The target is a bacterial CENP-V/GFA domain-containing protein: MVASISGSIQGDECIESYFFCQHCGVYTVEVYWDMFSGDEKASVHGPVSKAEGDAQVELIGQCSRPWDKKCRCPAHLSYFGESLD

The starting binder is a 124-residue nanobody (VHH): QVQLVESGGGLVQAGGSLRLSCAASQRTVSNFNMAWFRQAPGKEREFVAKIRANNGATTYGDSVKGRFTISRDKGKNTVYLQMDSLKPEDTAVYYCAASTLRINTSSESYYDYWGQGTQVTVSS

Modelled complex:
């Protein structure tokens, strides 16, 4: 796992985790949602290009507390949007 | 459970307009990236338009750019596709889709939830 970021949006909690395959030169992203309704959704997405993944990893790296779903730093707001709790 | 339901399809003359709607069953969908895809008989499903959850940014497929507009209401539980200057080539089943992934993408493989589709038929 290269980077992970956690956020809460209107009571819905999300974790997105970035994995880089050195051999393949691409990312996979694991996405987890814990929805306000009590439903959970987990999915794995890929391939994500190195360029796209690197850009997101760089953005996440600007946050000193990427694990904190209550963080509202500029990186969190850019990643999750203005609806961030 | 998240469900997407399309409506607004139908028969229209070439040059005409239609507005498609996609209703989401839960407000959680307002946190997802949303898109429209379409599939004509005997063809692969094609990207039409997308709208990004975090900032509302829109992207269009080349064949519809300038004619179609994707939008989403303030509650973000409904996504629209305004289709203007319709051509016979636009005849297809139109699908609404939602992605839980925050990365901006046009690939259908990244979309987790799909509607049943609504038929649009454009007569010459």
């Amino acid at each position: 796992m290269v980077a992970s970021i956690s956020g809460s949006i209107q009571g819905d909690e999300c974790i997105e985790s970035y994995f880089f395959c050195q051999h393949c030169g691409v990312y996979t992203v694991e996405v987890y949602w814990d929805m306000f309704s009590g439903d959970e959704k987990a999915s794995v997405h890929g391939p994500v290009s190195k360029a796209e993944g690197d850009a997101q990893v760089e953005l996440i790296g600007q946050c000193s507390r990427p694990w904190d779903k209550k963080c509202r730093c500029p990186a969190h707001l850019s990643y999750f949007g203005e609806s961030l709790d | 459970q998240v469900q997407l339901v399309e409506s607004g399809g139908g028969l229209v003359q070439a040059g005409g307009s239609l507005r498609l709607s996609c209703a989401a069953s839960q407000r959680t969908v307002s946190n997802f990236n949303m898109a429209w895809f379409r599939q004509a008989p005997g063809k692969e499903r094609e990207f039409v338009a997308k709208i990004r959850a975090n900032n509302g940014a829109t992207t269009y497929g080349d064949s519809v750019k300038g004619r179609f507009t994707i939008s989403r209401d303030k509650g973000k539980n409904t996504v629209y596709l305004q289709m203007d200057s319709l051509k016979p080539e636009d005849t297809a089943v139109y699908y609404c889709a939602a992605s839980t992934l925050r990365i901006n993408t046009s690939s259908e493989s990244y979309y987790d939830y799909w509607g049943q589709g609504t038929q649009v038929t454009v007569s010459s």

The site consists of target strands and neighbouring loops and helices. The nanobody's CDR1 lies against target I9, Q10, D12, W33 and M35, and CDR2 reaches target S78. CDR3 crosses the strands at target E16, Y18, V29, V31, K41 and H45 and meets the loop running from G46 to V48. Numbering is sequential along each chain and follows no antibody scheme. All structures and effects on binding are evaluated computationally, and none is measured. Each trial alters the best design so far, called the template.

## Trial 1: N54S and L101V

In the starting binder, N54 of CDR2 hydrogen-bonds to the backbone of target S78, and L101 of CDR3 rests on target V29, V31 and H45. Together, N54S and L101V leave predicted affinity about unchanged, and the template stays. S54 only grazes the target from Y79 to E82, while V101 keeps all of leucine's partners, suggesting that a shorter hydrophobic side chain suffices on this patch.

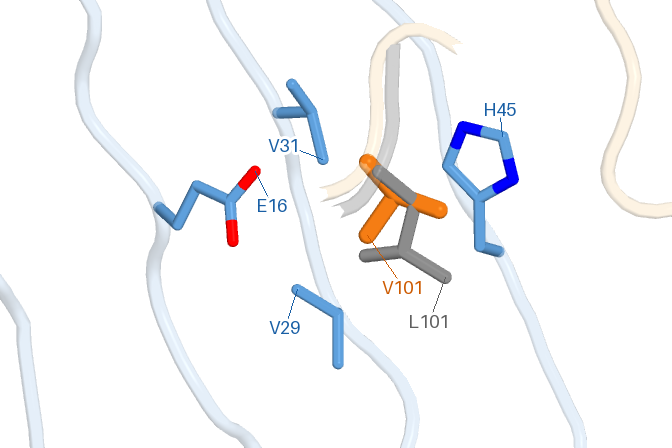
L101V beside target E16, V29, V31 and H45, with the old side chain gray, the new one orange and target residues blue. Only one of the repeated predictions is pictured each time, with dashes for its possible hydrogen bonds; the description keeps to bonds found in a majority of the models.

## Trial 2: R27W and N104K

R27 in CDR1 lies along target Q10 and hydrogen-bonds to its backbone, whereas N104 in CDR3 scarcely reaches target E52. With R27W and N104K, the nanobody is expected to bind worse, and neither is kept. The variant cannot be placed reliably on the target. Tryptophan may lack arginine's flexible polar reach, but its effect cannot be separated from that of the added lysine.

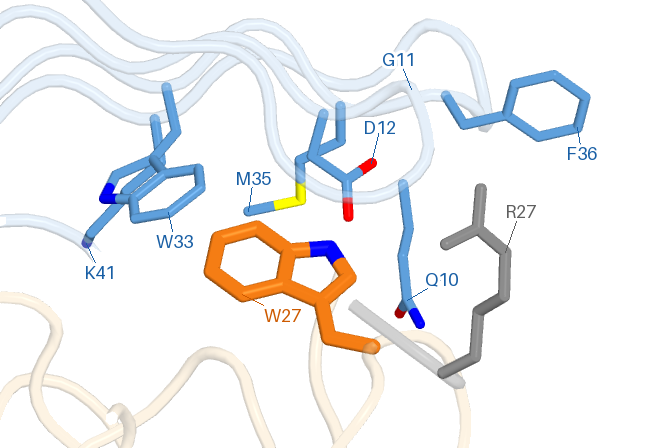
R27W laid onto the template's pose, with target Q10, D12, W33, M35 and F36.

## Trial 3: N54S and R102F

N54S again replaces the partner of target S78. R102F replaces a CDR3 arginine that lies against target E16, Y79 and F80, hydrogen-bonding to the F80 backbone and, through its own backbone, to E16. The predicted effect is weaker binding, so the template stands. No dependable complex emerges. Since N54S was tolerated in trial 1, suspicion falls on phenylalanine, whose ring can pack but cannot donate hydrogen bonds.

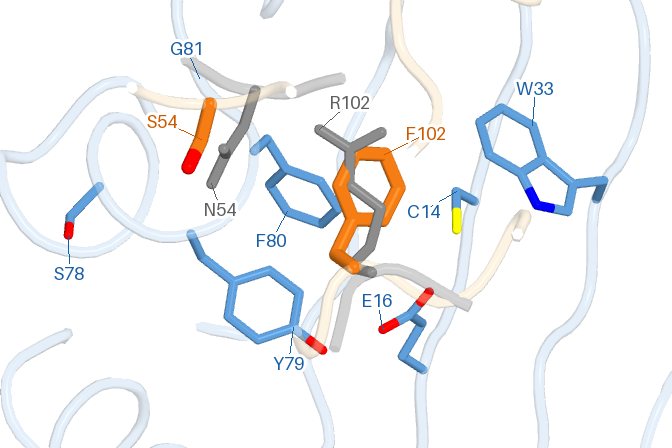
R102F and N54S near target E16, S78, Y79 and F80.

## Trial 4: T28S and N54K

T28 in CDR1 hydrogen-bonds to target D12 and presses against both D12 and M35, while binder N54 bonds to the target's S78 backbone. The variant carrying T28S and N54K is computed to bind far more tightly and becomes the template.

S28 keeps the hydrogen bond and the M35 contact but no longer packs against D12. K54 keeps the S78 bond and also leans on target F80. Removing threonine's methyl group may ease crowding beside the aspartate, and lysine's long chain may add useful packing. This trial alone cannot divide the credit.

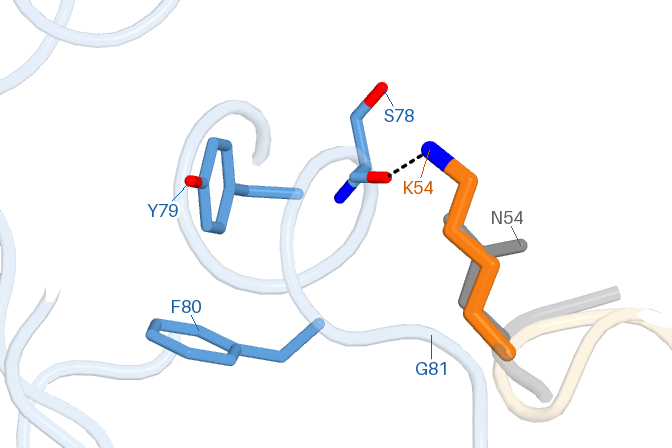
N54K beside target S78, Y79, F80 and G81.

## Trial 5: K54N and Y110F

K54N removes the lysine touching target S78 and F80. Y110F takes the hydroxyl from a CDR3 tyrosine that covers target H45 and G46 and hydrogen-bonds to the P47 backbone. The pair keeps modelled affinity about level and is not adopted. N54 still bonds to S78, and F110 lies on target G46 and V48 without the P47 bond. This hints that S28 mattered more than K54 in trial 4, although F110 could be masking a loss.

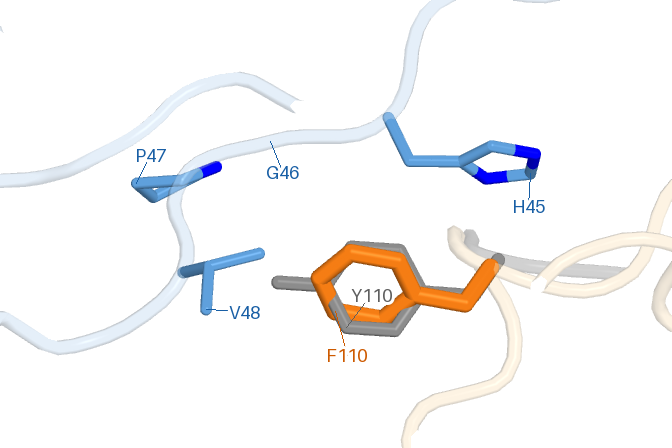
Y110F beside target H45, G46, P47 and V48.

## Trial 6: F32V and Y110F

F32V shrinks a CDR1 residue seated on target W33 and M35, and Y110F again alters the tyrosine at target H45, G46 and P47. The nanobody ends up binding far worse in the prediction, and the pair is dropped. Its position on the target is uncertain. Because Y110F was tolerated in trial 5, F32V is the likelier cause: valine is probably too short to cover the tryptophan and methionine.

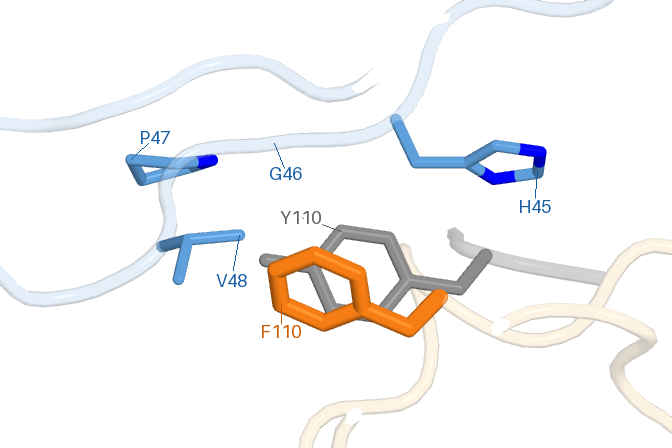
Y110F with the target segment from H45 to V48.

## Trial 7: N31K and Y110F

N31 in CDR1 nestles against target I9 and W33, hydrogen-bonding to the I9 backbone and to D12. N31K is combined with Y110F, at the tyrosine that bonds to target P47. These replacements weaken predicted binding and are not retained.

K31 forms a salt bridge with D12 and still touches W33, but loses I9, and binder S28 loses its own bond to D12. F110 stays on target H45 and G46. A charge pair apparently does not make up for the compact hydrogen-bond network around asparagine.

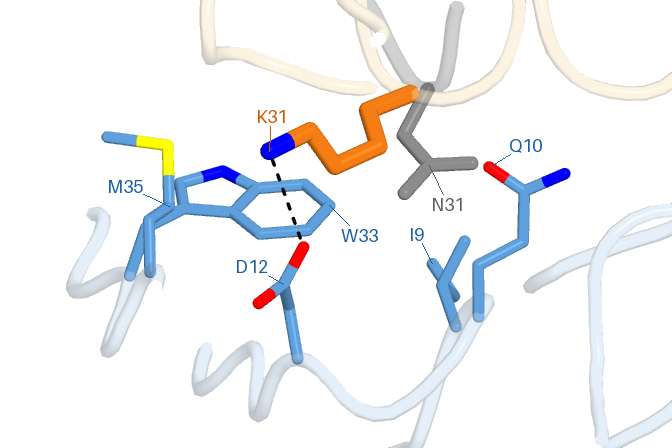
N31K among target I9, Q10, D12, W33 and M35.

## Trial 8: R102G and I103L

R102G removes the side chain spanning target E16, Y79 and F80, and I103L reshapes its CDR3 neighbour, which contacts target Y18, V48 and Q56. The variant is expected to bind far more loosely than the template, which remains in place. No trustworthy arrangement is obtained. Glycine plausibly costs both packing and loop rigidity, though leucine's different branching may contribute.

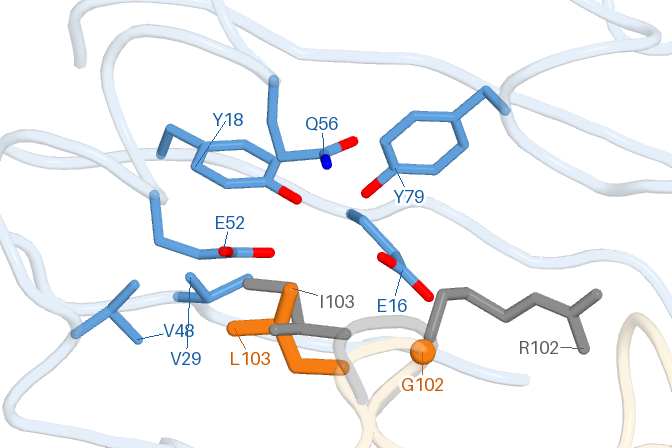
R102G and I103L near target E16, Y18, V48, Q56 and Y79.

## Trial 9: L101R and I103H

L101R and I103H put polar side chains in CDR3, where leucine meets target V29, V31 and H45 and isoleucine meets target Y18, V48 and Q56. The pair sharply lowers computed affinity and is discarded. The new contacts cannot be assigned with confidence. A reasonable inference is that this largely nonpolar surface offers arginine and histidine little in return for the water they would shed.

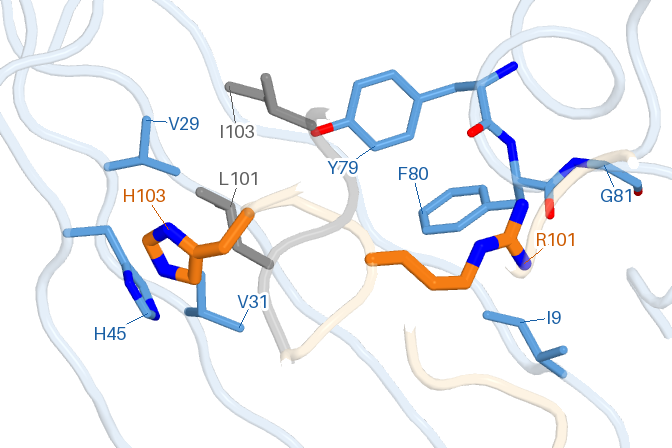
L101R and I103H laid onto the template's pose, with target V29, V31, H45, Y79 and F80.

## Trial 10: Q26K and N31W

In the template's CDR1, Q26 hydrogen-bonds to target S37 and D39, and N31 engages target I9, D12 and W33. With Q26K and N31W, predicted binding ends up far worse, so neither goes forward. The complex is too uncertain to interpret. Tryptophan is probably too bulky for the asparagine's place, and lysine cannot accept hydrogen bonds as glutamine does, so either could be responsible.

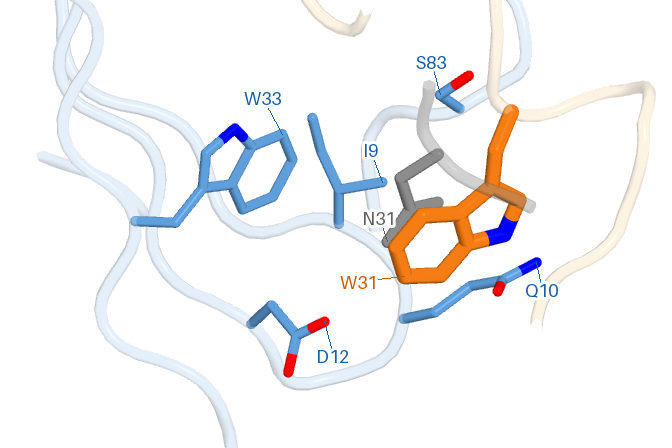
N31W near target I9, Q10, D12, W33 and S83.

## Trial 11: N31S and F32W

N31S shortens the residue bonded to target I9 and D12, while F32W enlarges the ring on target W33 and M35. The effect on modelled binding is to weaken it, and the template is unchanged. S31 touches I9 but makes neither of asparagine's hydrogen bonds, and binder Q26 loses its bonds to target S37 and D39. W32 keeps phenylalanine's partners, so the missing polar contacts seem the better explanation.

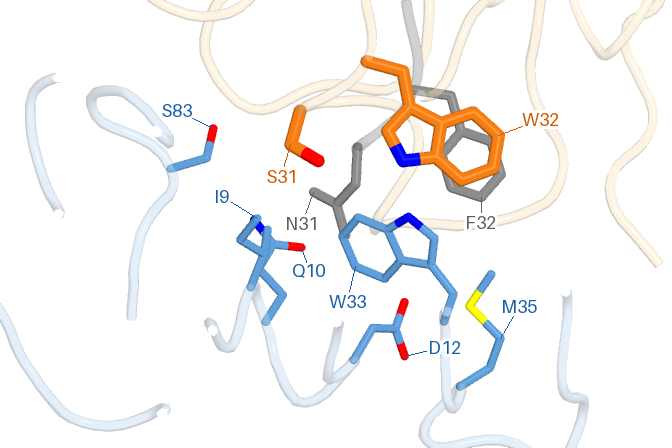
N31S and F32W beside target I9, D12, W33 and M35.

## Trial 12: L101V and Y110A

L101V trims the leucine on target V29, V31 and H45. Y110A removes the side chain that covers target H45 and G46 and bonds to P47. This variant is predicted to bind more tightly, and both replacements enter the template.

V101 retains leucine's partners, while A110 hydrogen-bonds to H45 through its backbone. Smaller side chains may let CDR3 settle more comfortably against the strands. The contacts do not fully explain the gain, however, and L101V brought none when paired with N54S.

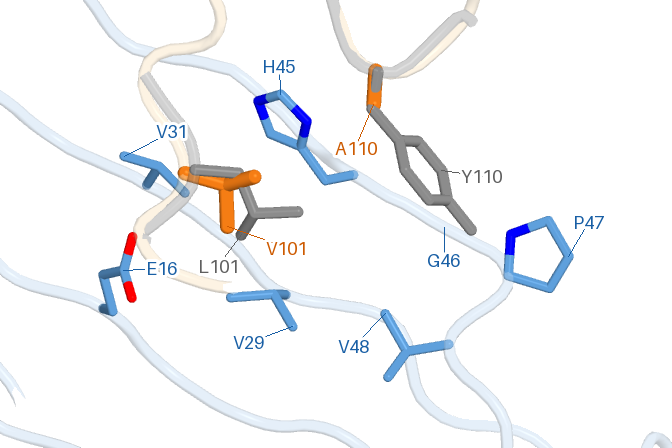
L101V and Y110A with target V29, V31, H45, G46 and P47.

## Trial 13: T100K and Y113D

T100 in CDR3 sits against target W33, bonds to it through the binder backbone, and also hydrogen-bonds to target S43 and H45. Binder Y113 lies along target K41. T100K with Y113D greatly lowers expected affinity, and the pair is set aside. No clear binding geometry results. Lysine may not fit threonine's close quarters, and aspartate gives up an aromatic surface, whatever its attraction to K41.

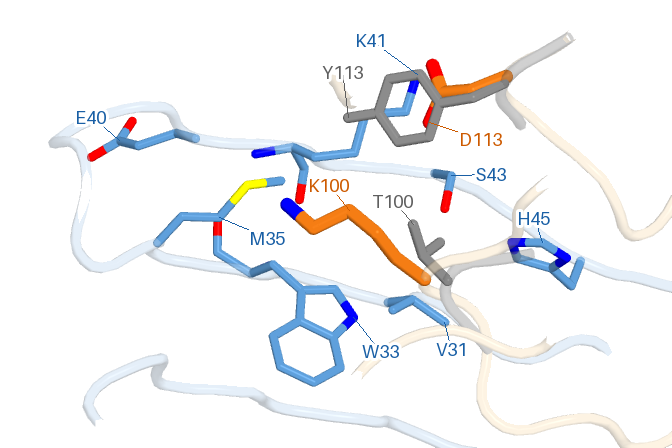
T100K and Y113D laid onto the template's pose, with target W33, K41, S43 and H45.

## Trial 14: N31F and T100W

N31F and T100W place aromatic rings at two small polar positions that both touch target W33. N31 also bonds to target I9 and D12, and T100 to target S43 and H45. The nanobody ends up with far worse computed binding, and the template holds. Without a reliable structure the cause is conjectural, but both replacements add bulk and probably sacrifice side-chain hydrogen bonds.

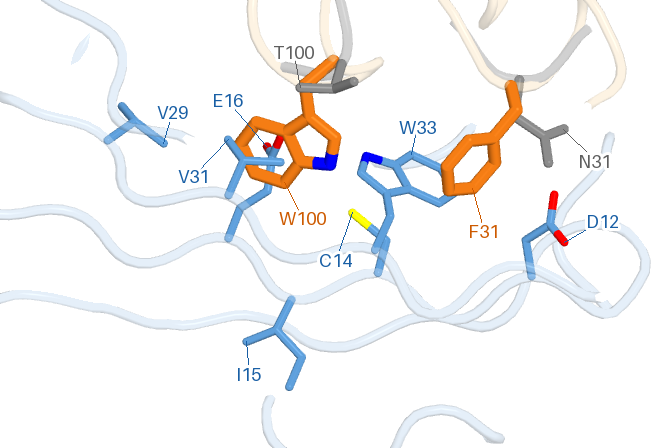
T100W and N31F laid onto the template's pose, with target D12, E16, V29, V31 and W33.

## Trial 15: Q26A and N31W

Q26A removes the amide bonded to target S37 and D39, and N31W replaces the one at target I9, D12 and W33. They weaken predicted binding severely and are not kept. The placement is again unresolved. N31W is common to this trial and trial 10, which suggests that bulk at position 31 is harmful, but both variants also lose Q26.

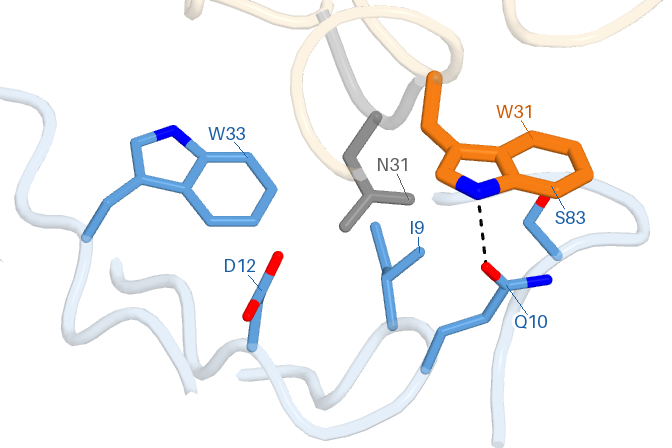
N31W with target I9, Q10, D12 and W33.

## Trial 16: S107R and A110F

In CDR3, S107 has no consistent contact with the target, and A110 bonds to target H45 through its backbone. With S107R and A110F, the variant is modelled as binding more tightly and becomes the template.

R107 reaches the backbone of target P47 with a hydrogen bond, and F110 spreads over target H45, G46 and V48. Elsewhere, binder K54 regains target F80 and binder I103 loses target Q56. The pair appears to share out the bonding and packing that Y110 once supplied, though neither replacement is tested alone.

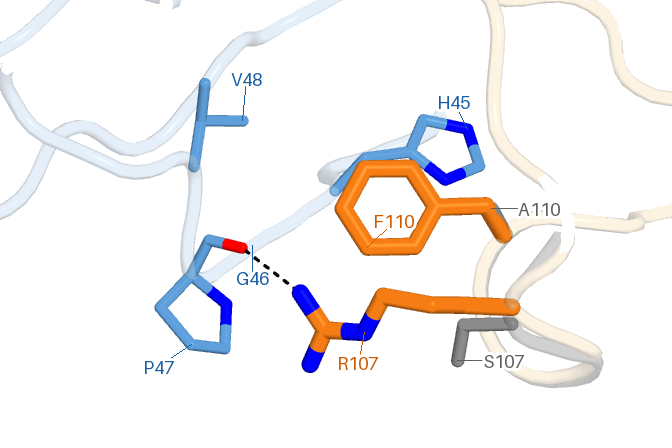
A110F and S107R beside target H45, G46, P47 and V48.

## Trial 17: F32W and F110E

F32W enlarges the ring on target W33 and M35, and F110E puts a carboxylate in place of the ring on target H45, G46 and V48. The pair keeps predicted affinity roughly unchanged, so the template is retained. W32 preserves its packing, while E110 lies on H45 and G46 and hydrogen-bonds to both. Binder Q1 loses its bond to target D39, and binder K54 its contact with target F80. Polar contacts at position 110 may substitute for aromatic packing, although the two replacements could also offset each other.

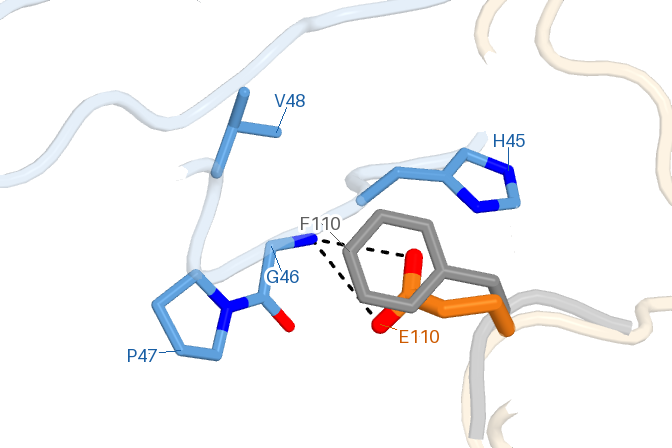
F110E beside target H45, G46, P47 and V48.

## The resulting design

The best design is that of trial 16. It carries T28S, N54K, L101V, S107R and Y110F relative to the start and is predicted to bind far better, with a confidently modelled interface.

Its sequence is: QVQLVESGGGLVQAGGSLRLSCAASQRSVSNFNMAWFRQAPGKEREFVAKIRAKNGATTYGDSVKGRFTISRDKGKNTVYLQMDSLKPEDTAVYYCAASTVRINTSRESFYDYWGQGTQVTVSS

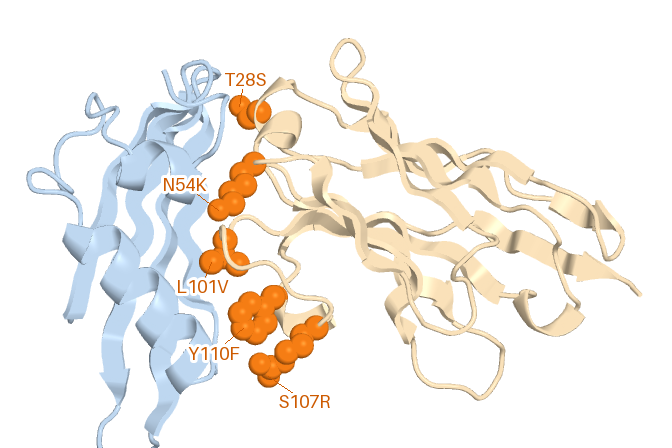
The whole final complex, with the target pale blue, the binder pale orange and side chains that differ from the start as orange spheres.

In CDR1, the predictions favor compact polar residues, S28 and N31, facing target D12 and I9, with an aromatic ring at binder position 32 over target W33 and M35. Binder Q26 adds hydrogen bonds to target S37 and D39. In CDR3 they favor a small polar T100 beside target W33 and S43, aliphatic residues at 101 and 103 against target V29 and Y18, and R102 reaching from target E16 to F80.

Other positions appear more permissive. Binder position 54 bonds to target S78 as either lysine or asparagine, and position 110 accommodates several kinds of side chain, with F110 and R107 together engaging the target's G46 to V48 loop in the best design.

Because every trial pairs two replacements, these preferences remain inferences. On that basis, the predictions favor a binder that keeps N31 and R102 and avoids a small side chain at 32, long or bulky ones at 100, and charged or polar ones at 101 and 103.